Client: The target is a bacterial DUF4325 domain-containing protein: MNKKPEIIINIYDYAGSFAENKDVARTIREKYLFPALKEGKHVILDYSKVDSTTQSFTHALISSAIKNFKEDFFNIVSFKSCTETVRDIIGIVTEYMQKHI

The starting nanobody, numbered sequentially along its chain, is: QVQLVESGGGLVQAGGSLRLSCAASGRTISTADVGWFRQAPGKEREFVAVVRVWLGGTDYAHSVKGRFTISRDNAKNTVYLQMNSLKPEDTAVYYCAVIDIFDTERIYSYWGQGTQVTVSS

A model of the two together, with the target as the first chain:
């Protein structure tokens, strides 16, 4: 019944069409992703206009959040408008994190 | 997109067991919560069990807890529902459904066609 507040984080606005810069990923995580998760908000990571990414960018962006929020991360974070390449990389990182907790 | 196919249903006597399978194709379901639901004639579809992305965590409807076990095999892209100590009240069409981390609506968006389970007294 109650809808939780949503936060949309537009990856392109910070990282461009090839999301690879780990420092940019860390900035998004620390300034936007973590604060929203700590407030219990649902987060949409919007990959519109992002053509591709790297495992290192994705790891920098979401791995510590997965480690700290565990099951809650998967309940409250979703990924919007991902290309097949981006989906594959996110899948690899999320599976990797579960094996190495 | 993802396609889900249930199998393993059938006719069984009360106290018996069945194992349902939900085979996924089109994409991997390793990033998805996979749920089982059931619908008896004239009733609303109801939640039965879920296996989650995070470490294969599970949850069950109160009416089936202790009798049903859900499990996931990501290598086979398949989810199972082991149903033990079946009762006539378990008679229903059983459906599997998924919520993927790439689905922003937070609702089960992809459903199988269902498999009939009939438990006779």
């Amino acid at each position: 019944m109650n809808k939780k507040p949503e936060i949309i984080i537009n990856i392109y606005d910070y990282a461009g069409s090839f999301a690879e810069n780990k420092d940019v990923a860390r900035t998004i995580r620390e300034k936007y992703l973590f604060p929203a998760l700590k407030e219990g908000k649902h987060v949409i990571l919007d990959y519109s206009k992002v053509d591709s990414t790297t495992q290192s960018f994705t790891h920098a962006l979401i791995s510590s959040a997965i480690k700290n929020f565990k099951e809650d991360f998967f309940n409250i974070v979703s990924f919007k408008s991902c290309t097949e390449t981006v989906r594959d990389i996110i899948g690899i990182v999320t599976e990797y994190m579960q094996k190495h907790i | 997109q993802v396609q889900l196919v249930e199998s393993g249903g059938g006719l069984v006597q009360a106290g018996g067991s069945l194992r349902l399978s939900c085979a996924a194709s089109g994409r991997t379901i390793s990033t998805a919560d996979v749920g089982w639901f059931r619908q008896a004639p004239g009733k609303e579809r109801e939640f039965v069990a879920v296996v989650r992305v995070w470490l294969g965590g599970t949850d069950y409807a109160h009416s089936v807890k202790g009798r049903f076990t859900i499990s996931r095999d990501n290598a086979k892209n398949t989810v199972y529902l082991q149903m033990n100590s079946l009762k006539p009240e378990d008679t229903a069409v059983y459906y599997c459904a998924v919520i993927d981390i790439f689905d922003t609506e937070r609702i089960y968006s992809y459903w199988g066609q269902g498999t009939q389970v009939t438990v006779s007294s």

Consultant: Every structure and outcome here is computed rather than measured.

Client: What happens with W54→F and L55→G in the binder's CDR2?

Consultant: The mutant ranks far lower, with no reliable pose. W54 lies against target K70, E71, F74, Q98 and I101, while L55 touches the last two and makes a backbone hydrogen bond to Q98. Both replacements remove nonpolar surface, but their effects cannot be separated.

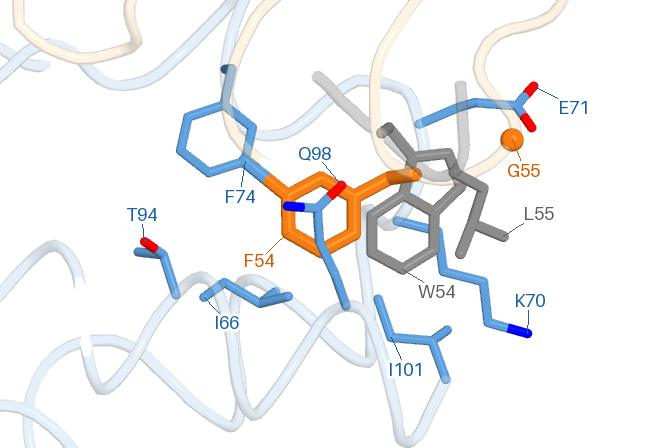
W54→F and L55→G near target F74, Q98 and I101, with old side chains gray, new ones orange and target residues blue. Each close-up shows one of several predicted models, with close polar atoms joined by dashes; a bond that most other predictions lack is treated as absent in the text.

Client: And I101→V in the binder's CDR3?

Consultant: Predicted binding is reduced. This isoleucine rests on target F79 and pairs with it backbone to backbone. Valine could keep that hydrogen bond, so the missing carbon may matter for packing, though the mutant's placement is uncertain.

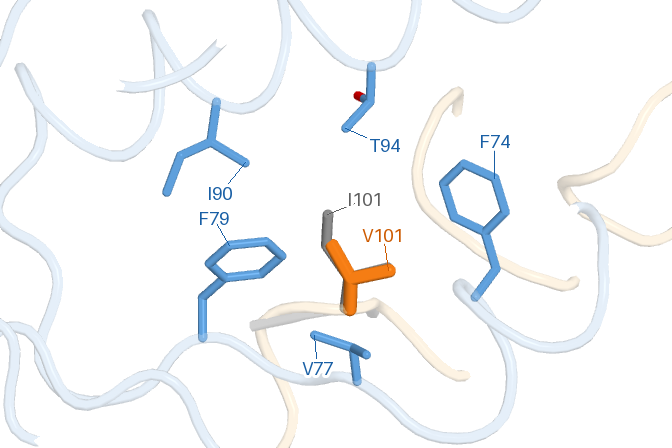
I101→V near target F74, F79 and I90.

Client: What about S30→Y in CDR1 with F102→S in CDR3?

Consultant: The pair ranks much lower and yields no dependable complex. S30 hydrogen-bonds to target E95, and F102 nestles against target F79, C82, R87 and I90. Serine would leave that largely nonpolar patch uncovered, but the bulky tyrosine could also contribute.

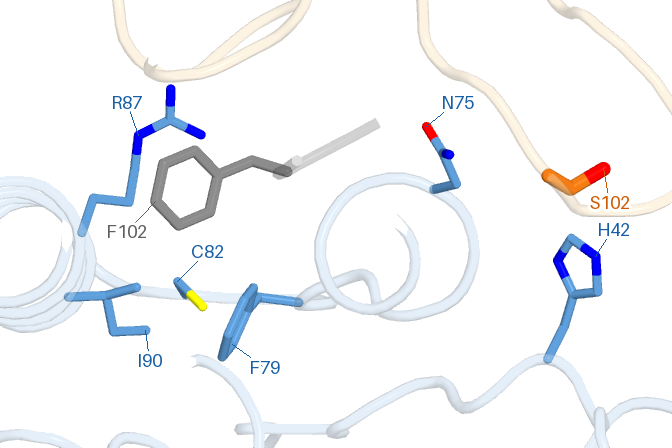
F102→S, overlaid on the earlier pose, near target F79, C82, R87 and I90.

Client: How does L55→F do?

Consultant: Predicted binding is sharply reduced, and the pose becomes uncertain. A rigid ring may fit poorly where leucine meets target Q98 and I101. The starting design remains the incumbent.

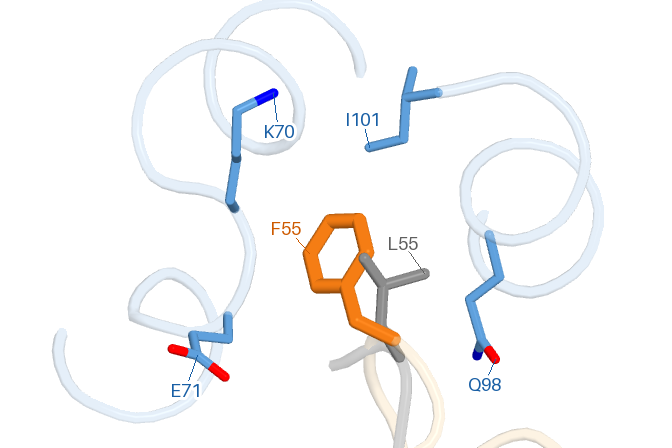
L55→F near target Q98 and I101.

Client: Suppose R52→V and L55→R go together in CDR2?

Consultant: This mutant ranks higher and becomes the incumbent. Valine gives up R52's salt bridge with target E71, only grazing that residue. R55 keeps the backbone hydrogen bond to target Q98 and trades leucine's packing for hydrogen bonds to the backbone of target Q98 and I101. Arginine is a long, flexible donor suited to reaching carbonyls, though this mutant alone cannot assign credit.

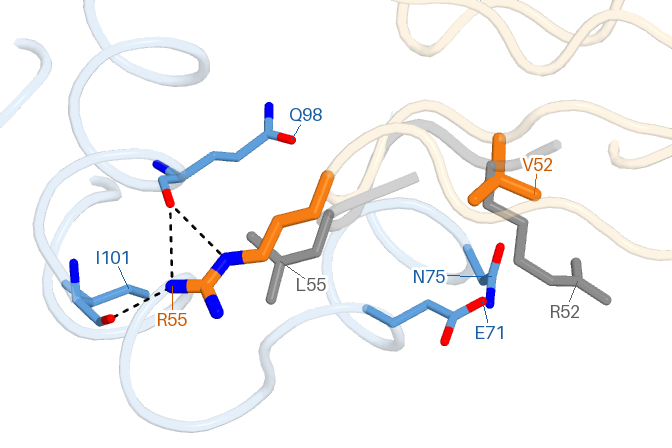
R52→V and L55→R near target E71, Q98 and I101.

Client: What does T104→V do in CDR3?

Consultant: Predicted binding is essentially unchanged, so threonine stays. It sits against target I44 and K80, and the similarly shaped valine keeps both contacts while adding S78. The hydroxyl seems dispensable.

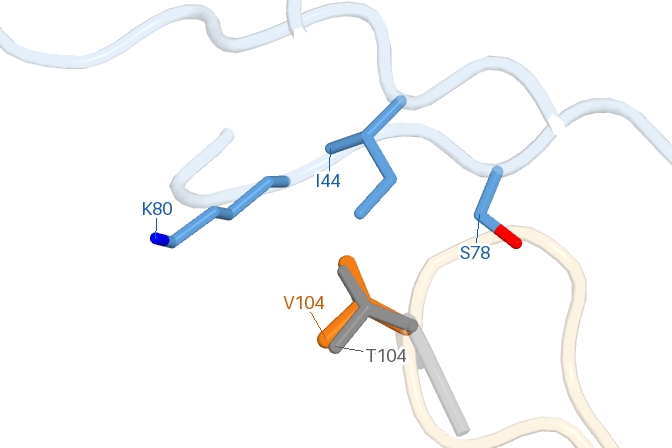
T104→V near target I44, S78 and K80.

Client: And T104→Y?

Consultant: That ranks far below the incumbent. Tyrosine still touches target I44 and K80, so the contacts don't explain the drop. Its ring may be too large to sit comfortably against these strands.

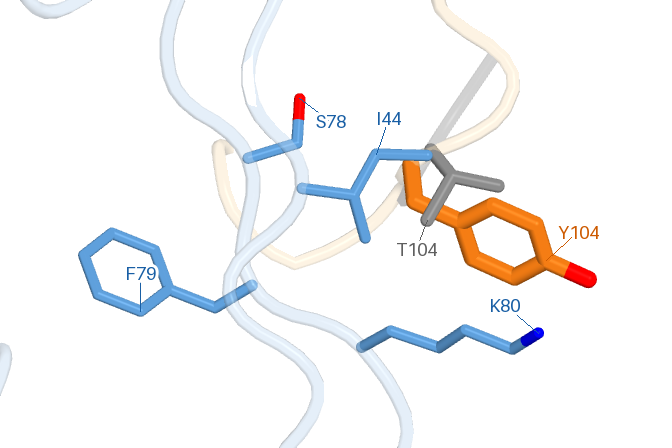
T104→Y near target I44, S78 and K80.

Client: Back in CDR2, what about W54→N?

Consultant: Predicted binding is greatly reduced, with no trustworthy pose. A small polar amide probably cannot replace tryptophan's broad cover of target F74, I101 and the aliphatic parts of K70, E71 and Q98.

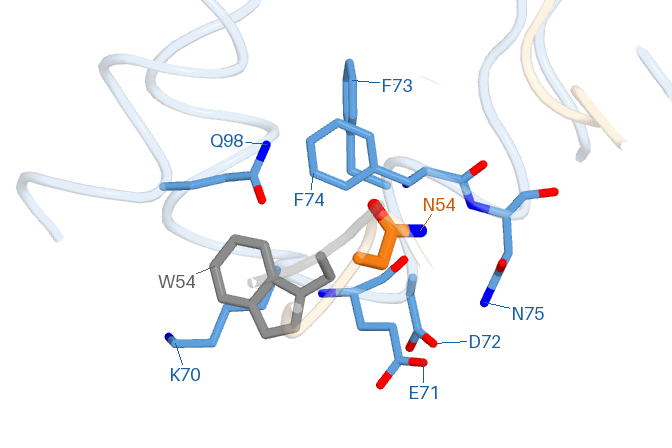
W54→N, overlaid on the earlier pose, near target K70, E71, F74 and Q98.

Client: How does G57→R fare in that loop?

Consultant: Predicted binding is improved, making this the new incumbent. Glycine has no consistent contact with the target, whereas arginine lies along target E71 and forms a salt bridge with it. That gives the acid a positive partner again, which plausibly explains the gain.

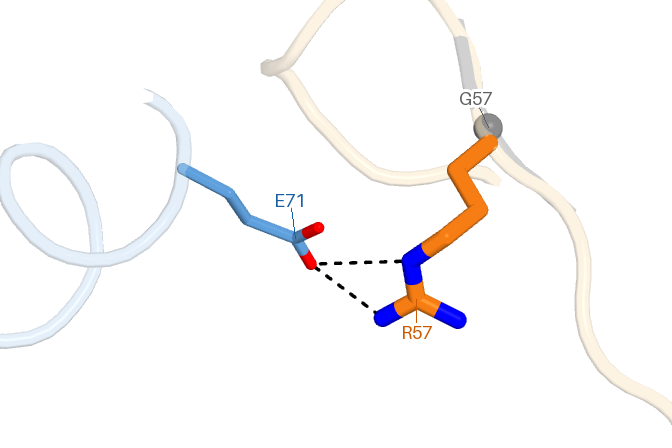
G57→R near target E71.

Client: What if R55→L restores the original residue?

Consultant: It ranks lower, so R55 stays. Leucine retains the backbone hydrogen bond to target Q98 and packs against target Q98 and I101, and binder W54 gains contact with target I66. But arginine's bonds to the target backbone disappear, and this isolated change suggests they are worth more than the packing.

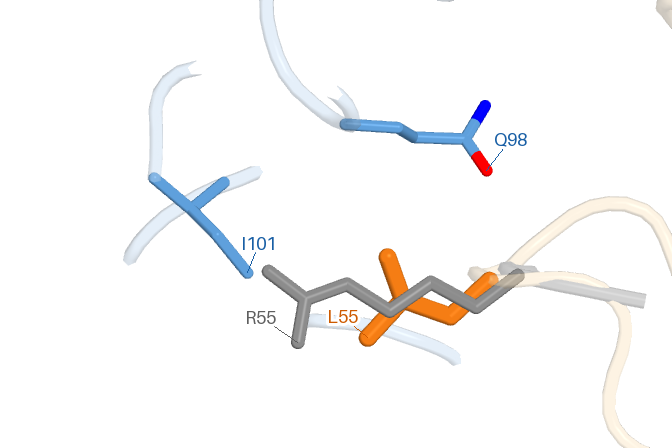
R55→L near target Q98 and I101.

Client: And F102→Q in CDR3?

Consultant: The mutant ranks much lower and cannot be placed with confidence. Glutamine has length but lacks the flat, nonpolar face that meets target F79, C82, R87 and I90. Like the earlier mutant containing serine here, it suggests that this patch favors a hydrophobic partner.

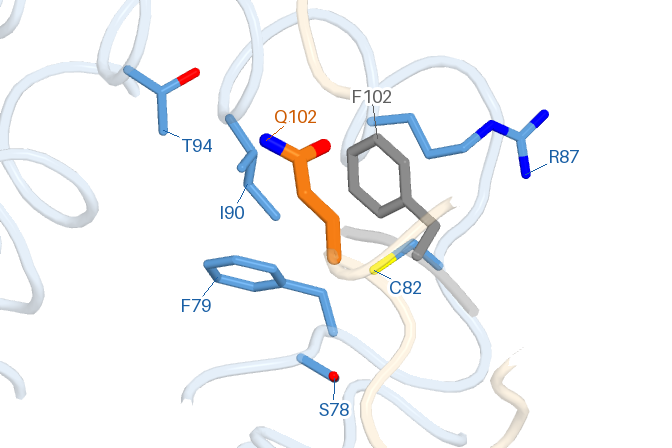
F102→Q, overlaid on the earlier pose, near target F79, C82, R87 and I90.

Client: What about T104→I with R106→Q, both in CDR3?

Consultant: Together they leave predicted binding greatly reduced and the pose unresolved. Isoleucine adds bulk where threonine meets target I44 and K80. Glutamine removes the charge of R106, which only brushes target F74, N75 and S78 in the incumbent. Either replacement could be responsible.

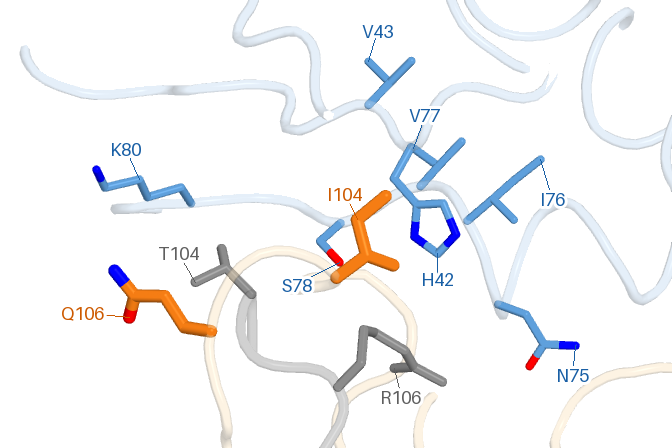
T104→I and R106→Q, overlaid on the earlier pose, near target N75, S78 and K80.

Client: And R57→L with T104→S?

Consultant: This combination ranks lower than the incumbent. Leucine loses the salt bridge and scarcely reaches target E71. Serine, a methyl group smaller than threonine, keeps target I44 but loses K80. Both sites give up something, so the cost cannot be pinned on one.

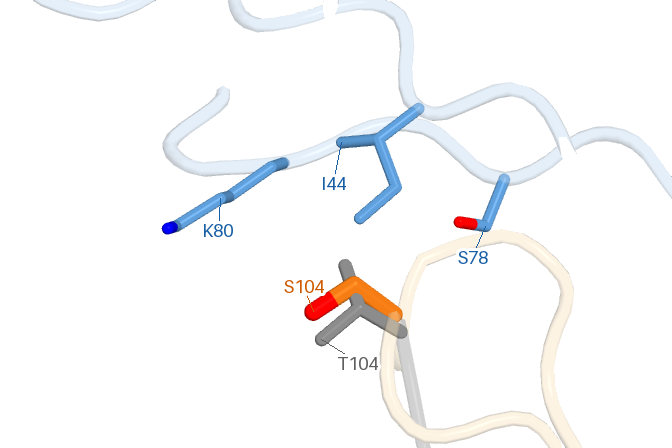
T104→S near target I44, S78 and K80.

Client: What does W54→Y do?

Consultant: It ranks far lower, without a convincing pose. Tyrosine is aromatic, but its single ring probably cannot span the surface from target K70 and F74 to Q98 and I101. Tryptophan's size and shape appear to matter.

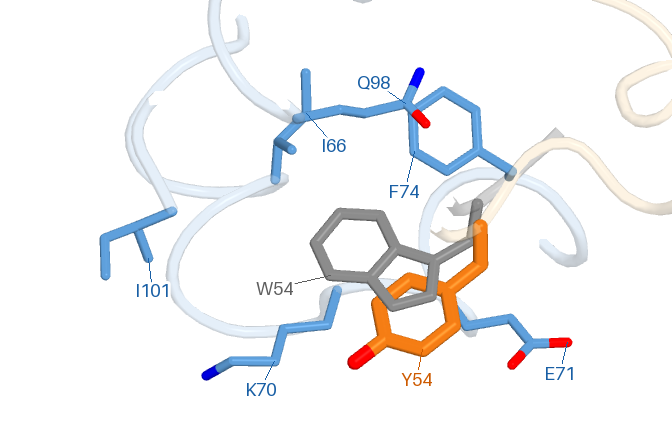
W54→Y, overlaid on the earlier pose, near target K70, F74, Q98 and I101.

Client: How about R57→S?

Consultant: Predicted binding is heavily reduced, and no reliable pose emerges. Serine cannot form arginine's salt bridge with target E71. That doesn't fully explain the size of the drop, since glycine supports a pose without it and so does the leucine mutant.

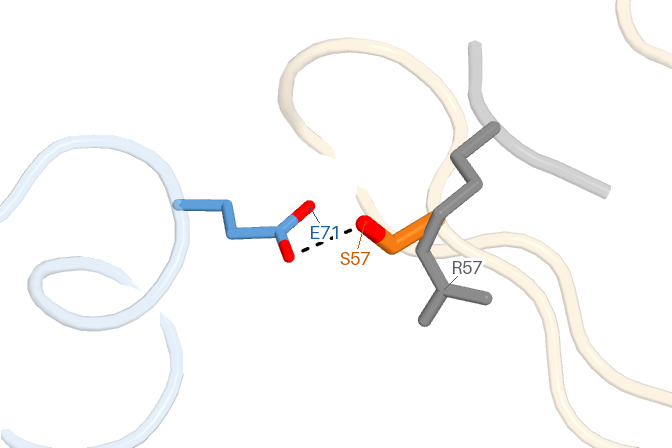
R57→S near target E71.

Client: And V52→R?

Consultant: This ranks higher and takes over as the incumbent. Where valine hardly touches target E71, arginine restores the original salt bridge, now alongside that of R57. The earlier double mutant therefore probably gains from L55→R despite losing R52.

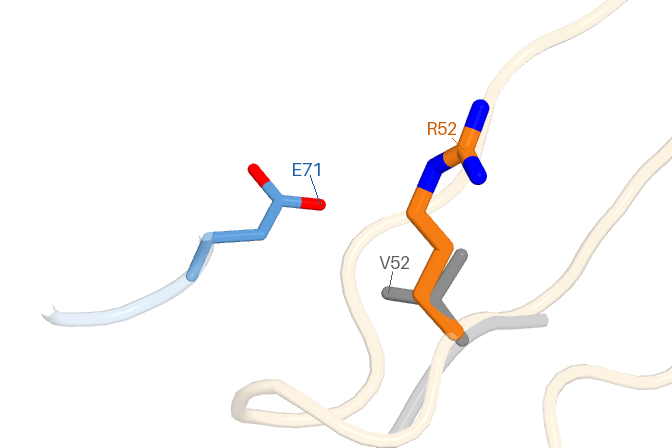
V52→R near target E71.

Client: Which design comes out best overall?

Consultant: This one, which keeps just L55→R and G57→R relative to the start: QVQLVESGGGLVQAGGSLRLSCAASGRTISTADVGWFRQAPGKEREFVAVVRVWRGRTDYAHSVKGRFTISRDNAKNTVYLQMNSLKPEDTAVYYCAVIDIFDTERIYSYWGQGTQVTVSS

It ranks far higher than the starting nanobody, and its predicted interface is moderately confident.

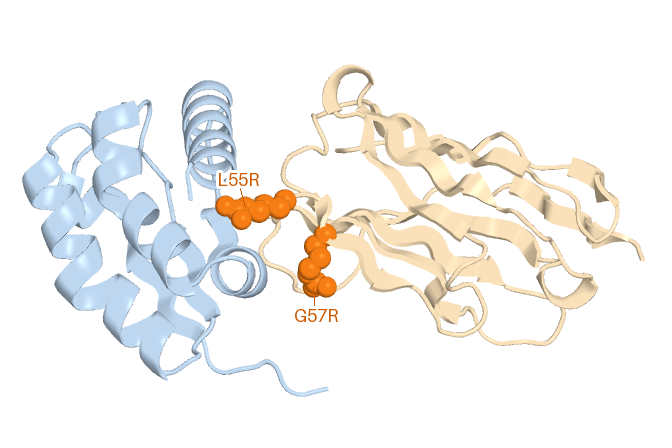
The whole final complex, with the target pale blue, the binder pale orange and side chains that differ from the start as orange spheres.

Client: So what does this target want from a binder?

Consultant: The predictions favor two hydrophobic anchors supported by arginines. In CDR2, W54 covers the helical surface around target F74. Arginines at binder positions 52 and 57 pair with target E71, and one at 55 hydrogen-bonds to the backbone of target Q98 and I101.

In CDR3, they favor binder I101 pairing with target F79, and F102 covering the patch formed by target F79, C82, R87 and I90. Position 104 suits a compact branched residue, threonine or valine, against target I44 and K80.

They disfavor asparagine or tyrosine at binder position 54, valine at 101, a polar side chain at 102, phenylalanine at 55, tyrosine at 104, and giving up either salt bridge to target E71.